# Fitting a nanobody to an acidic surface on a DUF4198 protein

How does a binder grip a surface where acidic side chains and exposed backbone lie next to nonpolar ones? The polar groups need partners to replace the water they lose, while the nonpolar groups need a matching shape. This is the problem posed by a site made largely of strands and loops on a DUF4198 domain-containing protein from Pseudomonadota. All structures and outcomes here are computed by a structural model, so they are plausible but untested by experiment.

Target sequence: MFYPLRRLLAATSLALFSPLVSAHTVWLEATDSATDYAVRFGGHAGVLEDFPPAKLTEIRAIDEAGEPINVARQDLAAGVRLKTAQPASLLTLTFDNGIWSRLPSGRSENLPMDQVEGAESAVNAVKYHKYIARWDAQASQAQGQPFELVPLNQQAPAAGEPLRLKVLINGQPAQGIALAFGEEGDDAVSDAEGVAVLNARAGVNRIWSGQRLEVANNPAYTQLSTEYSLVFHAQD

Starting nanobody sequence: EVQLVESGGGQVETGGSLRLSCQASGSIFSGLLLAWFRQRPGKEREFVATIKRRTGATTYGSSVKGRFTISRDNAKSTVYLQMNSLKPEDTAVYYCYALRRREFSWGQGTQVTVSS

Predicted starting complex, target first:
Amino acid sequence: MFYPLRRLLAATSLALFSPLVSAHTVWLEATDSATDYAVRFGGHAGVLEDFPPAKLTEIRAIDEAGEPINVARQDLAAGVRLKTAQPASLLTLTFDNGIWSRLPSGRSENLPMDQVEGAESAVNAVKYHKYIARWDAQASQAQGQPFELVPLNQQAPAAGEPLRLKVLINGQPAQGIALAFGEEGDDAVSDAEGVAVLNARAGVNRIWSGQRLEVANNPAYTQLSTEYSLVFHAQD
Amino acid sequence: EVQLVESGGGQVETGGSLRLSCQASGSIFSGLLLAWFRQRPGKEREFVATIKRRTGATTYGSSVKGRFTISRDNAKSTVYLQMNSLKPEDTAVYYCYALRRREFSWGQGTQVTVSS
Repeated sequence: MFYPLRRLLAATSLALFSPLVSAHTVWLEATDSATDYAVRFGGHAGVLEDFPPAKLTEIRAIDEAGEPINVARQDLAAGVRLKTAQPASLLTLTFDNGIWSRLPSGRSENLPMDQVEGAESAVNAVKYHKYIARWDAQASQAQGQPFELVPLNQQAPAAGEPLRLKVLINGQPAQGIALAFGEEGDDAVSDAEGVAVLNARAGVNRIWSGQRLEVANNPAYTQLSTEYSLVFHAQD
Repeated sequence: EVQLVESGGGQVETGGSLRLSCQASGSIFSGLLLAWFRQRPGKEREFVATIKRRTGATTYGSSVKGRFTISRDNAKSTVYLQMNSLKPEDTAVYYCYALRRREFSWGQGTQVTVSS
């Protein structure tokens, strides 16, 4: 037991600092209308994919005072469309991608690990999104998401201006969290105060972040993956 | 995937200096955000310094600001941490970190021990 336990402890340490493996995220795309959105799902390489509408488990829209705005959703065969009752300050989403078990062959099954013979690991994947439709007082307020990026800027940055983001995990500042545009845009890692700084791009900015945690003593999965995307428009 | 190898750790007296190096391979070095973190005994890994790929902008943890300097040499694919005015509380394993887009890597770490 002594030698296997020592290797287990080393593996546990490496798992705490493992690279962030991100396959997919969720985000909103606005149309020309201030109230109409398409829910998008896809990999960081930009390829859009269909998704079961039931995975979109929470949708919230608020006005500049933080009051709820009604959101109508239309579930389609290949996605979801949203319509807000009036223009929103921001929207948030929760997307439950479920548990994905890994077989020794390299195949993945969308089932809990204890229901997949031979699986030794599984990831429970949940995705969050924030869309800032207007940069008012709500843009710099935490919205209570379990993984969250909160701008510290009082107004939308122009292209090339610094965007300061607070990274919160369960409401607490988190250091060492990667943030990226996913293309030739800027990258950042959160500092000891949970703050990361990115240079804003012209037009639509979409920022990705995420974390993967080891989970002990759970028969259904061995890791929890949380991913986040933030969308805003740079100041003209 | 980026591979990172730290070197330059060792023992030094209080008030002394050390320079850590981290050699990167497996990606275009000039496209990496680079950082140093450290893990003090019994503590969580903590941020020390970062240097951005595009602007070269640097940020430091409050406990090391003014004493430590991060720099990069793109021709040698190497990031440095110059540590001056070392204190016993700087004793830690120091880790190199690299980020490109949505992929990031850690080095294996190098031990720094500051004696009284």

Residues are numbered sequentially along each chain, without an antibody numbering scheme. In the starting model, the nanobody's CDR2 loop meets the target's acidic stretch from Glu184 to Asp187, while CDR1, CDR3 and several framework residues cover neighboring surface, including target Ala178, Val189 and Trp208. Each variant is compared with the template, meaning the best design so far.

## 1. Leu99→Trp

The substitution Leu99→Trp, in the binder's CDR3, is predicted to destabilize the complex severely. In the template, this leucine rests against target Ala178 and Asp187. With tryptophan, the model cannot place the nanobody reliably, so there are no new contacts to interpret.

Tryptophan keeps the position hydrophobic, but its rigid, fused rings may be more than this space can accommodate. The starting design remains the template.

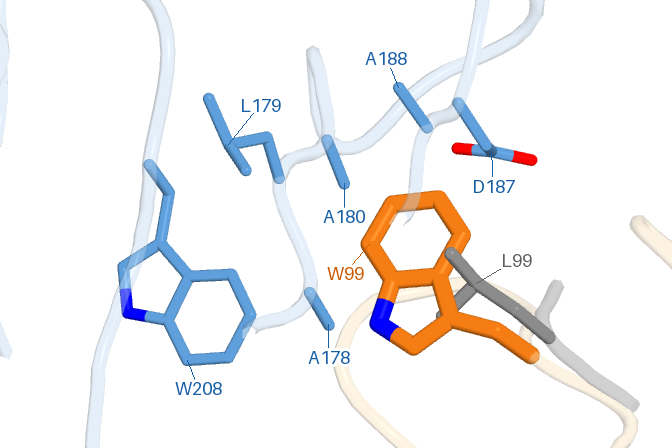
Leu99→Trp, with the variant laid onto the template's pose, showing the old side chain in gray, the new one in orange, and target residues including Ala178, Asp187 and Trp208 in blue. Only one of the repeated predictions is pictured each time, with dashes for its possible hydrogen bonds; the discussion ignores those that don't recur across predictions.

## 2. Arg53→Gln

With Arg53→Gln in CDR2, the modelled interaction gets much weaker. The binder's arginine forms a salt bridge with target Asp187 and a hydrogen bond to the backbone of target Gly185, whereas the glutamine variant has no dependable binding geometry.

Glutamine can still donate hydrogen bonds, but it is shorter and neutral. The likely lesson is that this acidic stretch needs a positive partner, and the substitution is dropped.

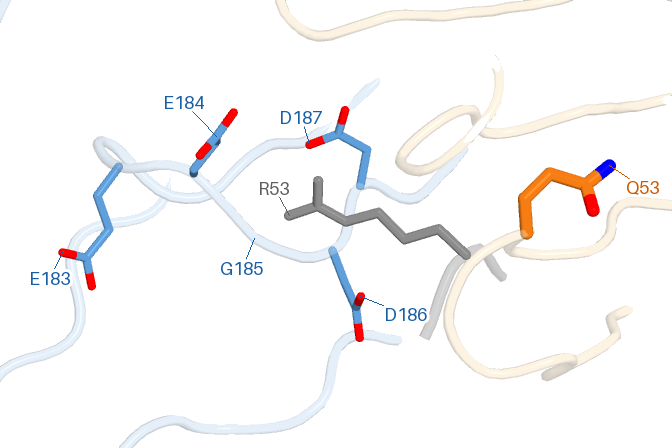
Arg53→Gln beside the target segment from Glu183 to Asp187.

## 3. Phe104→Pro

The CDR3 variant Phe104→Pro comes out ahead in the prediction. The phenylalanine touches target Ala178, while the proline makes no lasting contact with the target. However, the nanobody shifts, and binder Arg102 moves away from the like charge of target Arg206, gaining a salt bridge with target Glu227 and a contact with target Ala180. Binder Leu99 loses its contact with target Asp187.

Proline restricts the backbone, so it may act indirectly by setting the loop in a shape that gives Arg102 better electrostatic surroundings. This variant becomes the template.

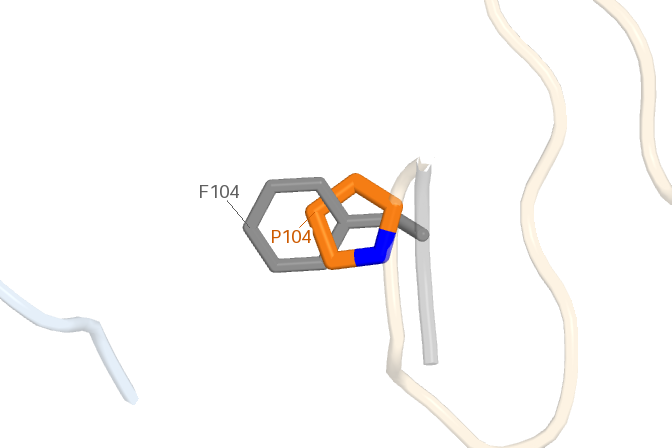
Phe104→Pro, with the old binder laid onto the new pose and no target residue near enough to be drawn.

## 4. Lys52→Phe

Lys52→Phe, in CDR2, falls far behind the template in the prediction. The binder's lysine pairs with the charge of target Asp186 and donates hydrogen bonds to the backbone of target Asp187 and Val197. No trustworthy arrangement of the complex emerges with phenylalanine.

A phenyl ring can supply none of these polar interactions, and it would probably leave the target's oxygen atoms covered but unpartnered. Lys52 stays.

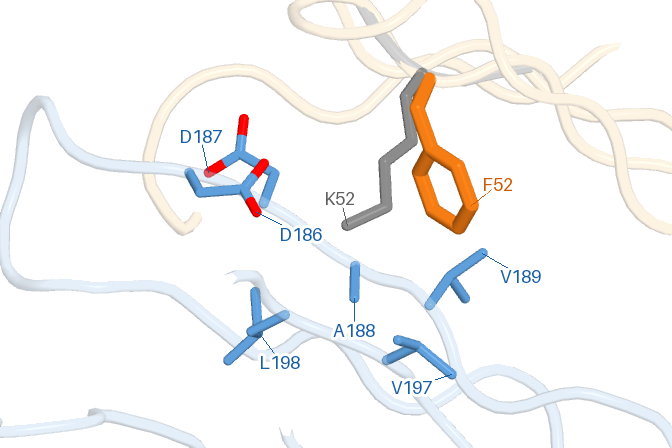
Lys52→Phe, superimposed on the template's pose, with target residues including Asp186, Asp187 and Val197.

## 5. Leu33→Tyr

In CDR1, Leu33→Tyr makes the modelled interaction far weaker. The template's leucine lies against target Asp187, Ala188 and Val189, consecutive residues of one strand. The tyrosine variant's position on the target is left uncertain.

A long, flat ring ending in a hydroxyl may be a poor match for a strand surface that accepts leucine's branched hydrocarbon. The template is unchanged.

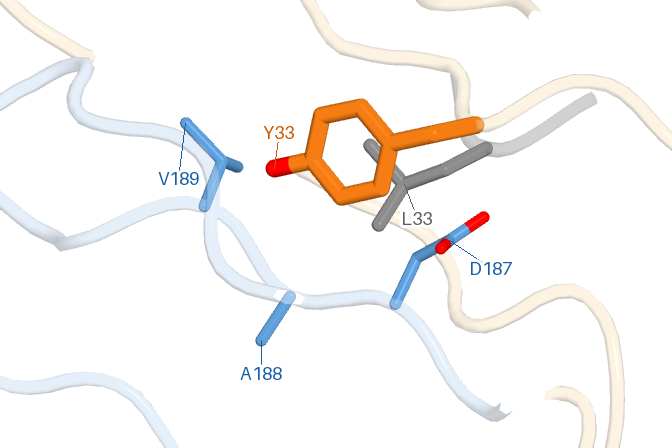
Leu33→Tyr, laid onto the template's pose next to target Asp187, Ala188 and Val189.

## 6. Leu33→Val

Leu33→Val puts a smaller side chain at the same binder position and is predicted to destabilize the complex greatly. Leucine's contacts along target Asp187 to Val189 give way to a complex too uncertain to describe.

Valine is also aliphatic, but it is one carbon shorter and branches closer to the backbone. Hydrophobicity alone therefore seems insufficient, and reach or shape probably matters too. The template keeps its leucine.

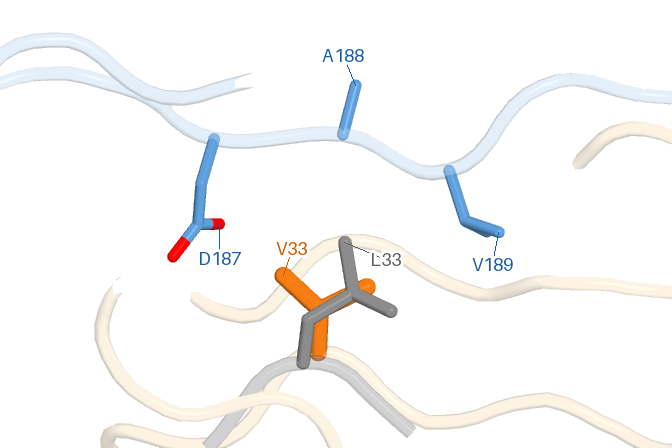
Leu33→Val facing target Asp187, Ala188 and Val189.

## 7. Leu33→Pro

The variant carrying Leu33→Pro comes out far behind in the prediction. Where leucine holds against the target strand at Asp187, Ala188 and Val189, proline yields no convincing placement.

Proline's side chain folds back onto its own backbone, which shortens its reach and removes an amide hydrogen. It may both give up the strand contacts and distort this end of CDR1, and it is not carried forward.

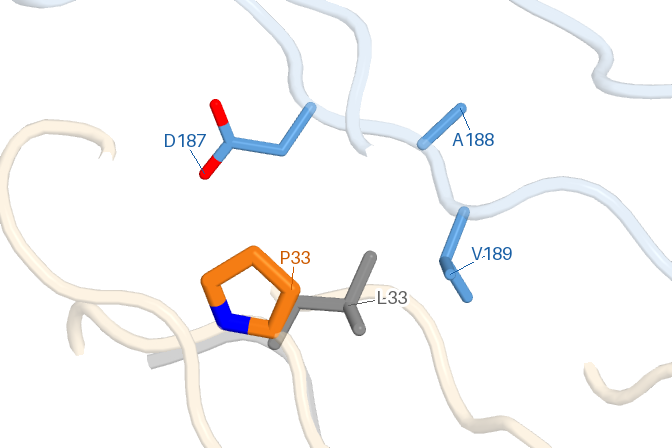
Leu33→Pro, overlaid on the template's pose, with target Asp187, Ala188 and Val189.

## 8. Tyr97→Phe

Tyr97→Phe, at the base of CDR3, leaves the modelled interaction essentially unchanged. Both binder side chains lean on target Val189.

Because the substitution removes only a hydroxyl, it suggests that the ring provides the contact and the hydroxyl adds little. With no clear gain, the template retains Tyr97.

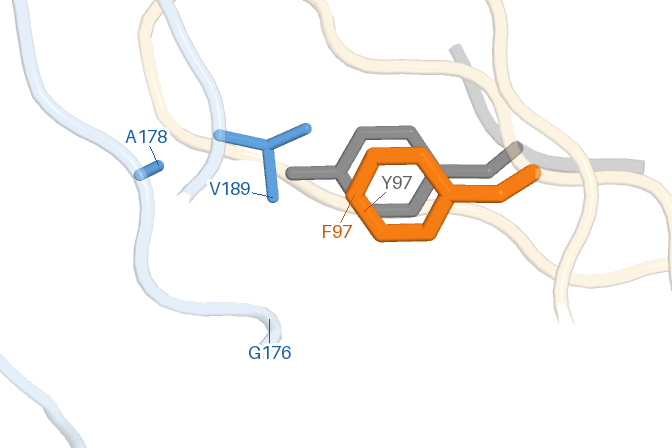
Tyr97→Phe near target Gly176, Ala178 and Val189.

## 9. Arg102→His

The modelled interaction gets weaker with Arg102→His in CDR3. The binder's arginine contacts target Ala180 and Trp208, hydrogen-bonds to the backbone of target Ser209, and forms the salt bridge with target Glu227. In a shifted pose, histidine keeps the Ala180 and Trp208 contacts, adds target His44 and Gly182, and bonds to the backbone of target Phe181 instead. Binder Leu99 also regains target Asp187.

The salt bridge, however, is gone. Histidine is shorter and mostly neutral, and its new contacts apparently do not make up for the lost charge pair. Arg102 is kept.

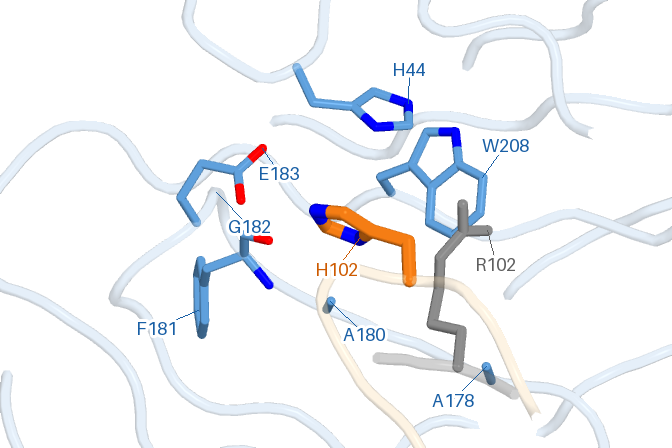
Arg102→His among target residues including His44, Ala180, Phe181 and Trp208.

## 10. Ser105→Asn

At the end of CDR3, Ser105→Asn is predicted to destabilize the complex. Neither the serine nor the asparagine touches the target consistently, so the contacts do not explain the result. An effect on loop conformation is possible, and the template stays as it is.

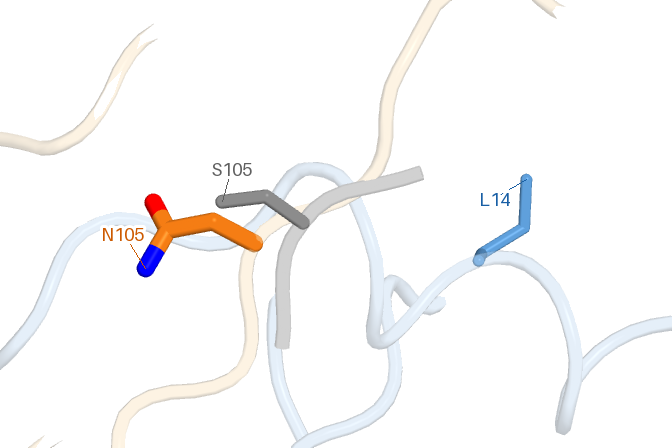
Ser105→Asn shown with target Leu14.

## 11. Arg53→Lys

Arg53→Lys, in CDR2, is predicted to stabilize the complex. The binder's lysine makes the same interactions as the arginine: a salt bridge with target Asp187 and a hydrogen bond to the backbone of target Gly185.

These contacts do not reveal why lysine is preferred, although its compact charged tip may fit more easily. Together with the glutamine variant, the result supports a need for positive charge here. Lys53 joins Pro104 in the template.

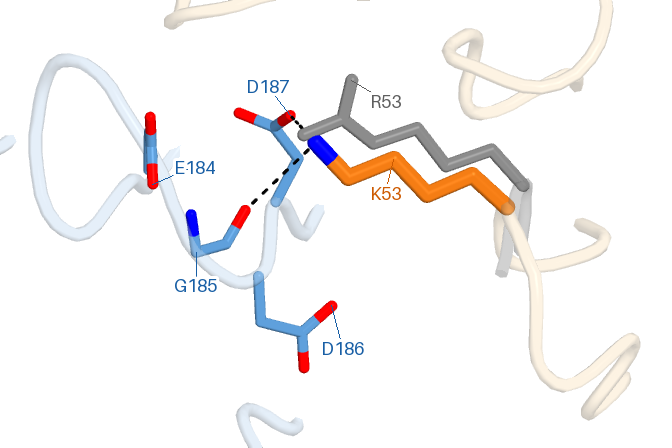
Arg53→Lys alongside target Glu184, Gly185, Asp186 and Asp187.

## 12. Leu33→His

With Leu33→His in CDR1, the modelled interaction weakens sharply. In the current template, the leucine sits against target Asp187 and Ala188, while the histidine variant has no well-defined docking position.

Histidine is close to leucine in size, but flat and polar. Taken with tyrosine, valine and proline, it suggests that this position depends on leucine's particular combination of length, branching and nonpolar character. Leu33 remains.

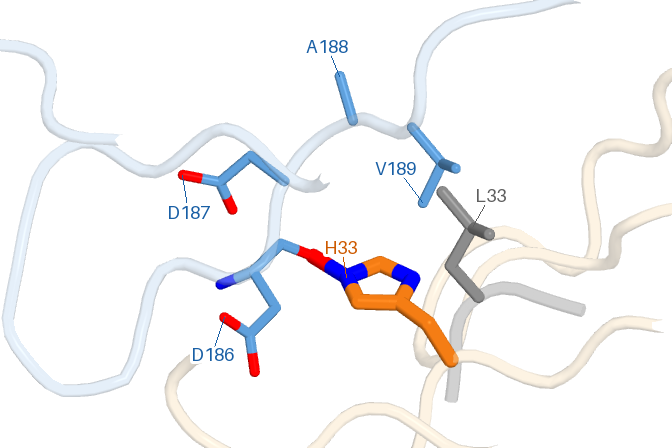
Leu33→His by the target segment from Asp186 to Val189.

## 13. Leu99→Phe

Leu99→Phe, in CDR3, makes the modelled interaction stronger. The template's leucine reaches only target Ala178, whereas phenylalanine also meets target Asp187 and Trp208. The pose adjusts, bringing binder Leu33 against target Val189. Meanwhile, binder Arg101 loses its backbone-mediated hydrogen bonds with target Glu183 and Asp187, and binder Arg102 loses a contact with target Ala178.

The broader packing seems to outweigh these losses. A single ring may fill a space that tryptophan overfills, although tryptophan is tested only on the starting template. Phe99 is carried forward.

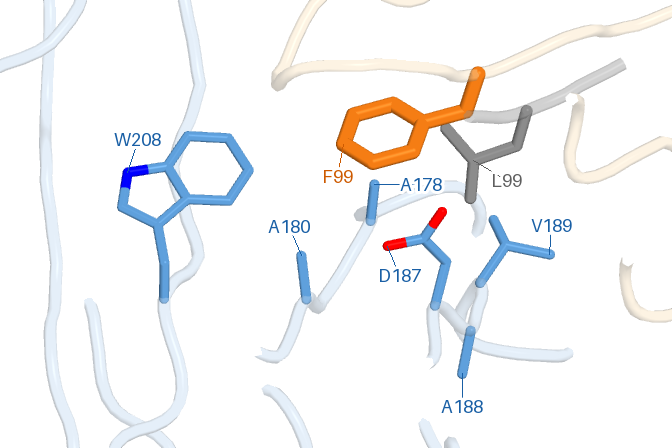
Leu99→Phe amid target residues including Ala178, Asp187 and Trp208.

## 14. Ile28→Thr

The CDR1 variant Ile28→Thr comes out about level with the template in the prediction. Neither side chain has a persistent contact with the target. The pose shifts and binder Phe99 picks up target Ala180, but with no clear benefit.

A position that does not engage the target plausibly tolerates a more polar residue. The substitution is not adopted.

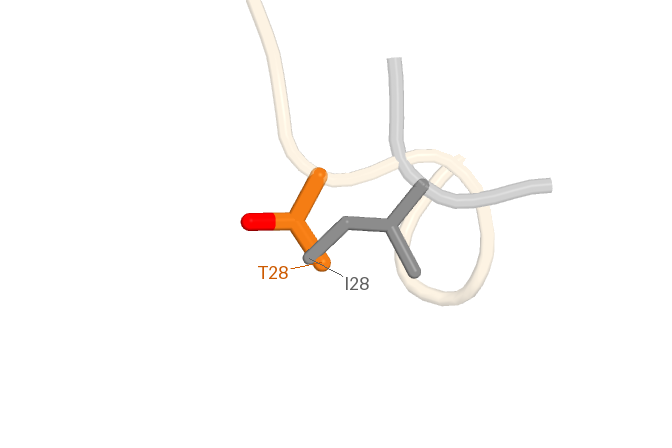
Ile28→Thr, with no target residue close enough to appear.

## The final design

The best design overall carries Arg53→Lys/Leu99→Phe/Phe104→Pro. It comes out far ahead of the starting nanobody in the prediction, and its interface is modelled with confidence.

Final sequence: EVQLVESGGGQVETGGSLRLSCQASGSIFSGLLLAWFRQRPGKEREFVATIKKRTGATTYGSSVKGRFTISRDNAKSTVYLQMNSLKPEDTAVYYCYAFRRREPSWGQGTQVTVSS

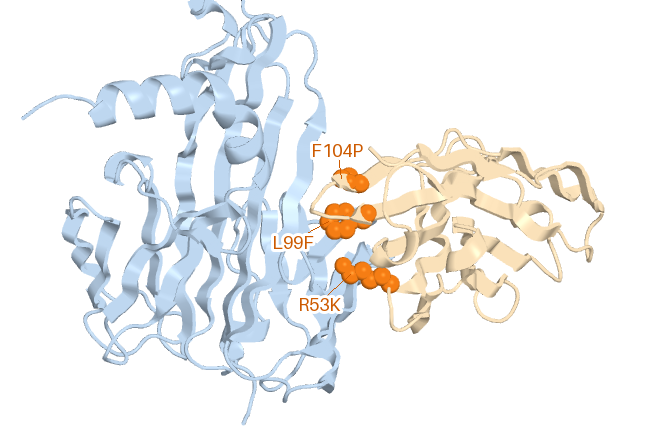
The whole final complex, with the target in pale blue, the binder in pale orange, and the side chains that differ from the start as orange spheres.

## What this target wants from a binder

The predictions favor positive side chains placed opposite the target's acids. Binder Lys52 pairs with target Asp186, binder Lys53 with target Asp187, and binder Arg102 with target Glu227, and each also hydrogen-bonds to target backbone. Lysine is preferred over arginine at position 53. Binder Arg101 adds a salt bridge with target Glu184, though no variant tests its importance.

Beside these charges, the predictions favor closely fitted hydrophobic groups: leucine at binder position 33 against target Asp187 to Val189, phenylalanine at 99 against target Ala178, Asp187 and Trp208, and either tyrosine or phenylalanine at 97 against target Val189. Binder Phe37, Phe47 and Thr50 complete the interface but are not varied. Proline is favored at binder position 104, probably for its effect on CDR3 shape.

The changes to avoid, according to the model, are removing the positive charge at binder positions 52, 53 or 102, replacing Leu33 with a shorter or ring-shaped side chain, enlarging position 99 to tryptophan, and putting asparagine at 105.